Antibody Fv swaps against ribosomal protein L7/L12

Target, the C-terminal domain of Tistrella ribosomal protein L7/L12: MPMIPHHDATTRGLICPTCGWSVVSTALPAVLTDDRPWRLFAAGFPTTDRDRLKALAEVRGSNLVEAAKLVRAMGTGPDTLVFEGRASELVQRMARLRAAGITVATDPGFPHDTPAALAAARRVRVAL

Starting Fv, numbered sequentially along each chain: VH: DVQLQESGPSLVKPSQTLSLTCSVTGDSLYSNQWSWIRKFPGNRLEYMGFVQYRGSKYYNPSLKSRISITRDTSKNQYYLDLNSVTTEDTATYYCANLAKGYWGQGTLVTVSA VL: DIVLTQSPATLSVTPGNSVSLSCRASQSISDELHWYQQKSHESPRLLIKYATELESGIPSRFSGSGSGTDFTLSINSVETEDFGMYFCQQSDSEPYTFGGGTKLEIK

The two are predicted to dock like this:
């Protein structure tokens, strides 16, 4: 019994017209399936730098007052934990902090630190 | 549920090194500062220093380079070494994460000949 | 080092009455003042952080006030479980420092 092509708005694959069994081919980028708790660390900056403070507050989901409290405890190296979460969340937050000029690090090393992984993570948010 | 537990000797002779271990369960050492604090007879508390997950450290200058705080992330432990102890180092030693309000139960260390 | 001076050293109170404990810093520490309770043979327990923020799980009869150099811990209607030592701690400047403590005891 030959498999025949099938697709709808979200899937492509082959279907057996007799038994209804199907094969769906979805190749998700690794950044979208890596659900390990990754950790993002940041270096301090002057609390008078409002652009950096806004970026930190956004990444943490906090207000500016709470972000400033954290910054006062930060050292000059990227040693303060600022976010923990899945890879697709971390790659976007890392990009946001870097765009504001904040020095960041991951530990262990983050394998999805690529333009392609960032682009993939952003598409899922928009498409939803 | 986070627990901090101090372990090590309860008696140390003068001039020796006091070495303590803090074992952390229910959380990883990724949080900001992992501290050692001691309480002297008479209820006086002294902040000794901290270590962070990525290796950053702070030591109270009052300990004059006698102190070393290290960590082993694979064991989820961090350590205190206090060199050249005297009877004035007799205290209850606590490991703590002050930002999260976590404290160990404390261990009394007596420095005596 | 920033010196925290707690007063009184001992405070005797009948259960049901209200009390205030004082902590004074040797220089401004803005809101970076935290309050701990320590009962005999127990670890310190965080009550109030950043001068006024009640820690989760702490009874609402505890409250904190002040900023800069003068801080107060208030206990409305003291209960028998509240007796013990109370410490303030500052996180404005390293080394972090603790006050000398106030012993709250039954009158």

All structures and binding effects here are computed; nothing has been measured.

1. Heavy-chain S56H. Predicted binding is much weaker. S56, in CDR-H2, hydrogen-bonds to target D79, whereas the mutant cannot be placed reliably on the target. A ring may be too bulky where a small hydroxyl fits. Serine stays.

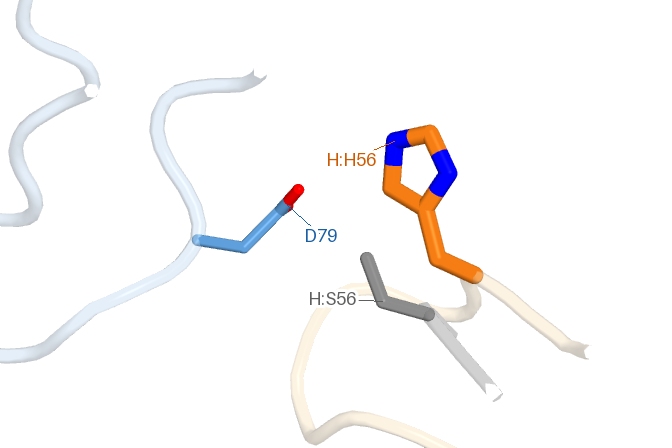
Heavy-chain S56H beside target D79, with the old side chain gray, the new one orange and target residues blue. Each close-up shows one of several predicted models, with close polar atoms joined by dashes; a bond that most other predictions lack is treated as absent in the text.

2. Heavy-chain S31N is predicted to be neutral. This CDR-H1 serine has no consistent target contact, and asparagine only grazes target L81, apparently too lightly to matter. The parent sequence is unchanged.

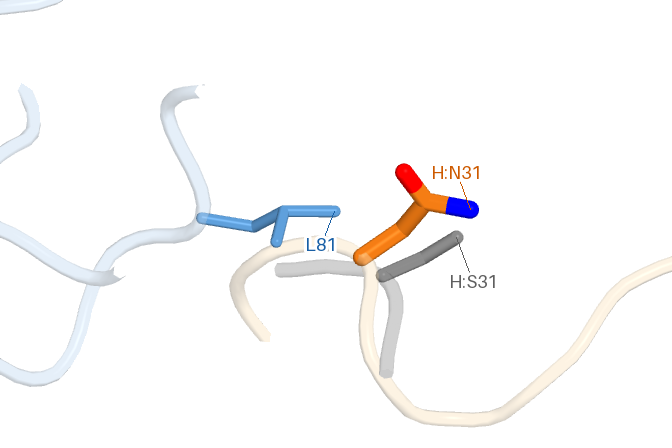
Heavy-chain S31N near target L81.

3. Light-chain E32R is expected to hurt. E32, in CDR-L1, forms a salt bridge with target R72. The mutant's binding geometry is uncertain, but reversing the charge would plausibly turn that attraction into repulsion. The swap is dropped.

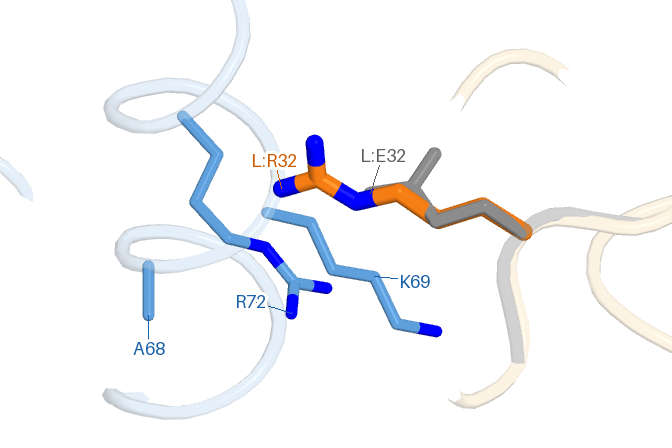
Light-chain E32R overlaid on the parent's pose, with target A68, K69 and R72.

4. Heavy-chain Q33K is predicted to stabilize the complex. Glutamine at this CDR-H1 position only just reaches target A73, while lysine hydrogen-bonds to its backbone. The longer side chain probably brings a donor within range of the carbonyl. Heavy-chain Q52 also gains packing against target D79. K33 enters the parent sequence.

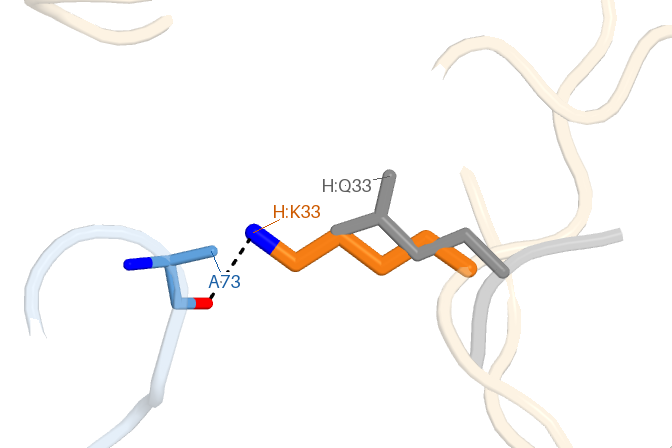
Heavy-chain Q33K next to target A73.

5. Light-chain Y50W leaves predicted binding about the same. The CDR-L2 tyrosine rests against target K69, and the larger tryptophan extends to target R72 as well. The added contact brings no evident benefit, so Y50 is retained.

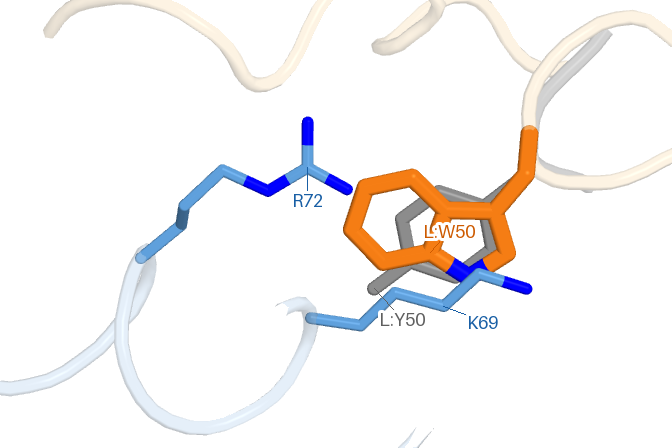
Light-chain Y50W with target K69 and R72.

6. With light-chain E32D, predicted binding is stronger. Both acids form a salt bridge with target R72, and elsewhere heavy-chain S31 now lies against target L81. Aspartate, shorter by one methylene, may let the Fv sit differently, though the local contacts do not explain the gain. D32 is carried forward.

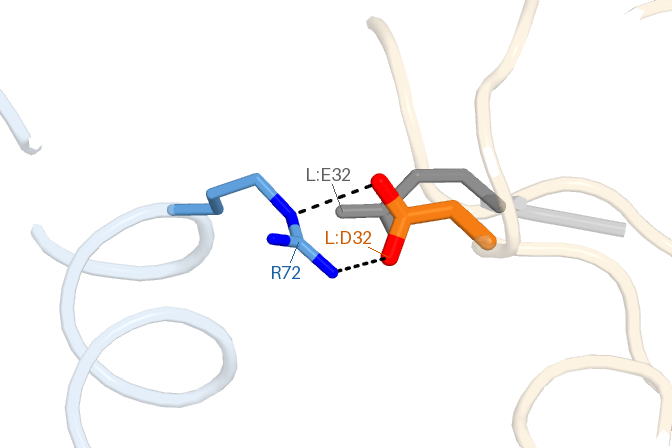
Light-chain E32D beside target R72.

7. Heavy-chain K33L is predicted to be strongly deleterious. Leucine's side chain cannot make lysine's hydrogen bond to the backbone of target A73, and no dependable bound arrangement emerges. This suggests that the position needs reach and a polar tip. The parent sequence keeps K33.

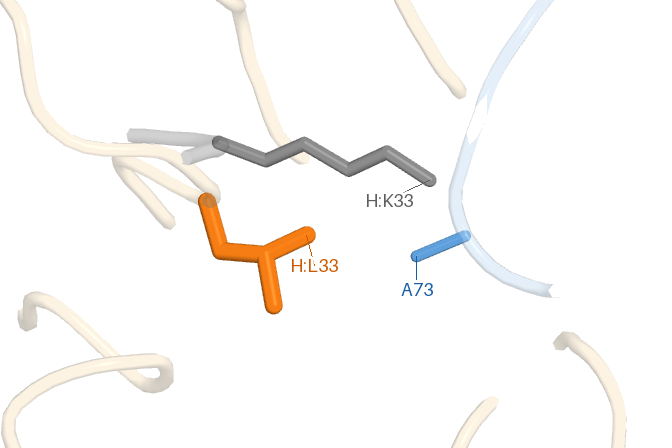
Heavy-chain K33L near target A73.

8. Heavy-chain Q52R is expected to help. In the parent sequence, this CDR-H2 glutamine hydrogen-bonds to the backbone of target D79. Arginine instead lies along D79 and bonds to the backbone of target A73, its length and guanidinium group probably letting it serve both sites. Its heavy-chain neighbors adjust: N32 bonds to the A73 backbone, S56 bonds to D79, K33 trades its A73 hydrogen bond for packing, and S31 loses its contact with target L81. R52 is kept.

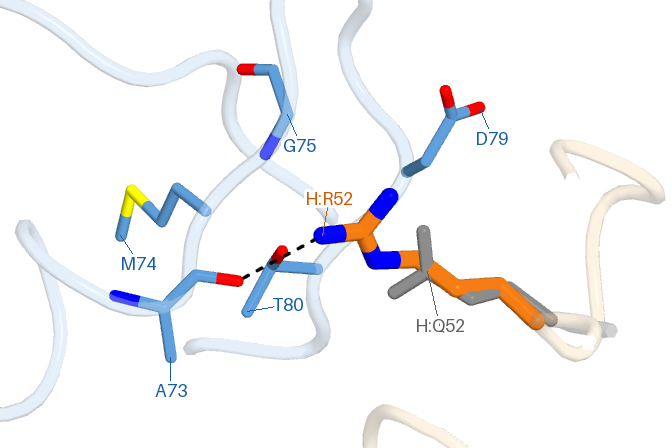
Heavy-chain Q52R among target A73, M74, G75, D79 and T80.

9. Heavy-chain S56K is predicted to destabilize the complex greatly. Despite its complementary charge, lysine merely leans on target D79, losing serine's hydrogen bond and forming no salt bridge. Heavy-chain R52 gains a hydrogen bond to target T80, but heavy-chain N32 and K33 lose their contacts with target A73. Together with the histidine mutant, this points to a need for a small side chain. S56 remains.

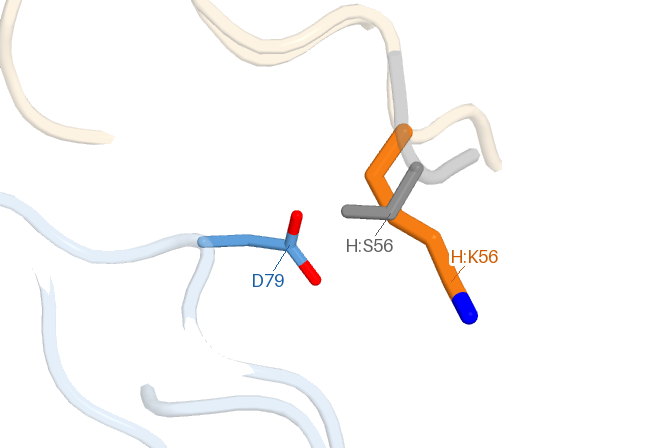
Heavy-chain S56K next to target D79.

10. For heavy-chain R52D, predicted binding is far weaker. Arginine spans target A73 and D79, while the mutant has no well-defined placement. Aspartate is short, cannot donate a hydrogen bond to a backbone carbonyl and would probably be repelled by D79. The swap is discarded.

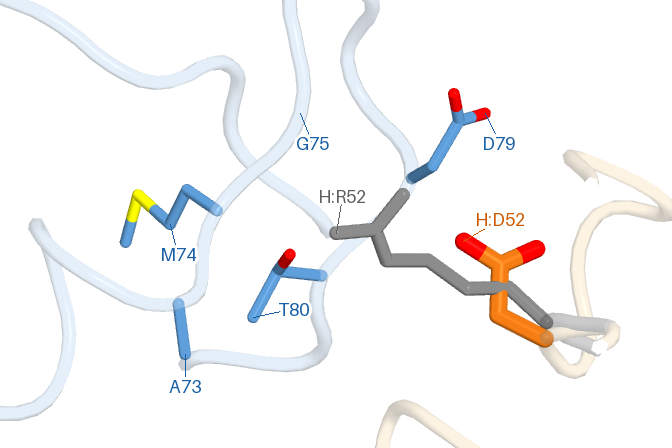
Heavy-chain R52D overlaid on the parent's pose, with target A73, M74, G75, D79 and T80.

11. Heavy-chain K33V is expected to hurt badly. Lysine packs against target A73, but valine makes no lasting target contact. Heavy-chain N32 also loses its bond to the A73 backbone, although heavy-chain R52 picks one up to target T80. As with leucine, a shorter, branched hydrocarbon seems a poor substitute, even when lysine is only packing. K33 stays.

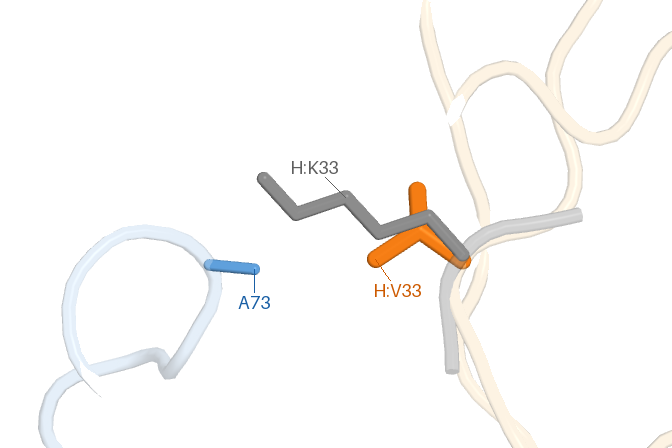
Heavy-chain K33V beside target A73.

12. Heavy-chain Y30R is predicted to be highly deleterious. This CDR-H1 tyrosine both hydrogen-bonds to target R39 and rests against it. Arginine preserves the packing but loses the bond and brings two positive charges together, a likely source of the penalty. The parent sequence retains Y30.

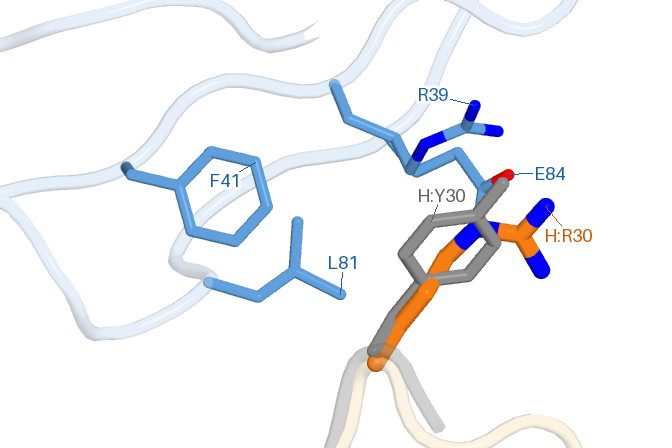
Heavy-chain Y30R with target R39, F41, L81 and E84.

13. Heavy-chain Y53V gives weaker predicted binding. Both side chains at this CDR-H2 position contact target F41, and in the mutant heavy-chain Y30 does too, so the contacts alone do not account for the loss. Valine may simply cover less of F41 than an aromatic ring does. The swap is not kept.

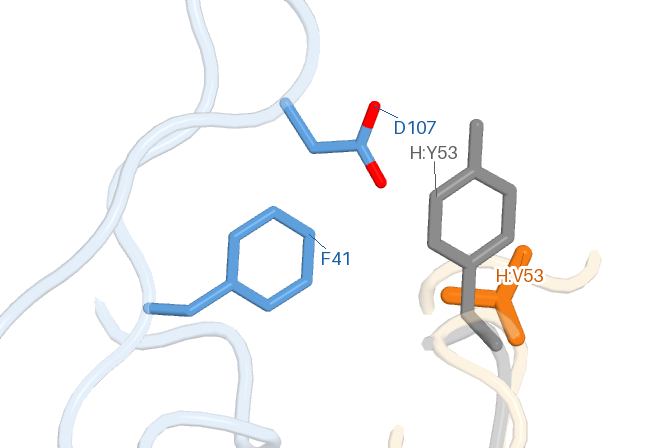
Heavy-chain Y53V near target F41 and D107.

14. Heavy-chain N32G/Y53F, combined with light-chain D31S, is predicted to be beneficial. Heavy-chain F53 keeps a ring against target F41 and also meets target D107. Heavy-chain G32 gives up asparagine's hydrogen bond to the backbone of target A73, while heavy-chain K33 regains its own. Light-chain S31, in CDR-L1, lacks aspartate's salt bridge to target R72, and heavy-chain S56 loses its hydrogen bond to target D79. Better packing or a freer loop might outweigh these losses, but no single swap can be credited. All three are carried forward.

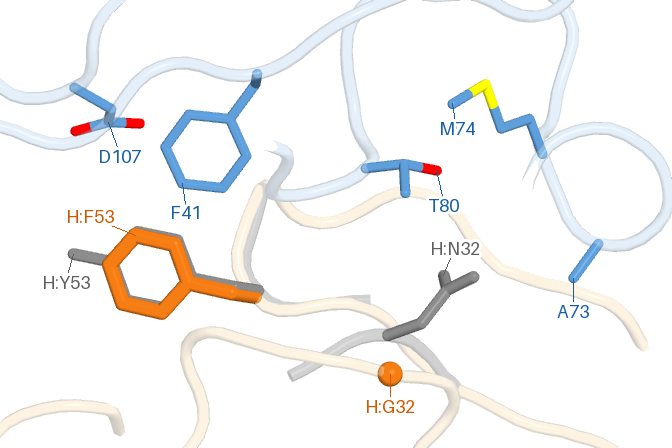
Heavy-chain N32G/Y53F with target F41, A73, M74, T80 and D107.

Mutant 14 is the best design overall, with predicted binding far stronger than at the start and a confidently modelled interface. It carries heavy-chain N32G/Q33K/Q52R/Y53F and light-chain D31S/E32D.

Final Fv: VH: DVQLQESGPSLVKPSQTLSLTCSVTGDSLYSGKWSWIRKFPGNRLEYMGFVRFRGSKYYNPSLKSRISITRDTSKNQYYLDLNSVTTEDTATYYCANLAKGYWGQGTLVTVSA VL: DIVLTQSPATLSVTPGNSVSLSCRASQSISSDLHWYQQKSHESPRLLIKYATELESGIPSRFSGSGSGTDFTLSINSVETEDFGMYFCQQSDSEPYTFGGGTKLEIK

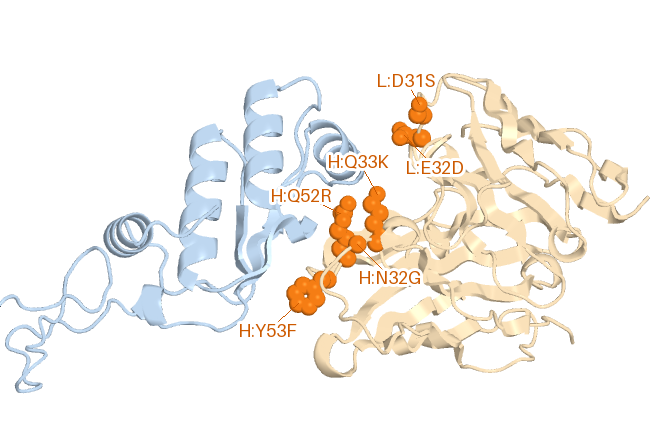
The final complex, with the target pale blue, the binder pale orange and side chains that differ from the start as orange spheres.

Against this target, the predictions favor long, basic side chains at heavy-chain 33 and 52, where lysine and arginine reach the backbone of target A73 at the end of a helix. The target's strands suit aromatics: tyrosine at heavy-chain 30 against R39, and a ring at heavy-chain 53 against F41. Heavy-chain R54, never varied, forms salt bridges with target D79 and D107, packs against F41 and bonds to the P78 backbone. Heavy-chain 56 does best as a small serine beside target D79.

On the light chain, the modelled interface sets acids against the target's basic helix. D32 and the untested D92 pair with target R72, while the untested E53 pairs with target K69 despite lying near target E66. Either tyrosine or tryptophan at light-chain 50 can cover K69.

The predictions disfavor arginine at heavy-chain 30 or light-chain 32, where it faces a target arginine. In the heavy chain they also disfavor branched hydrophobic residues at 33, aspartate at 52, valine at 53 and large side chains at 56, even when the charge looks complementary.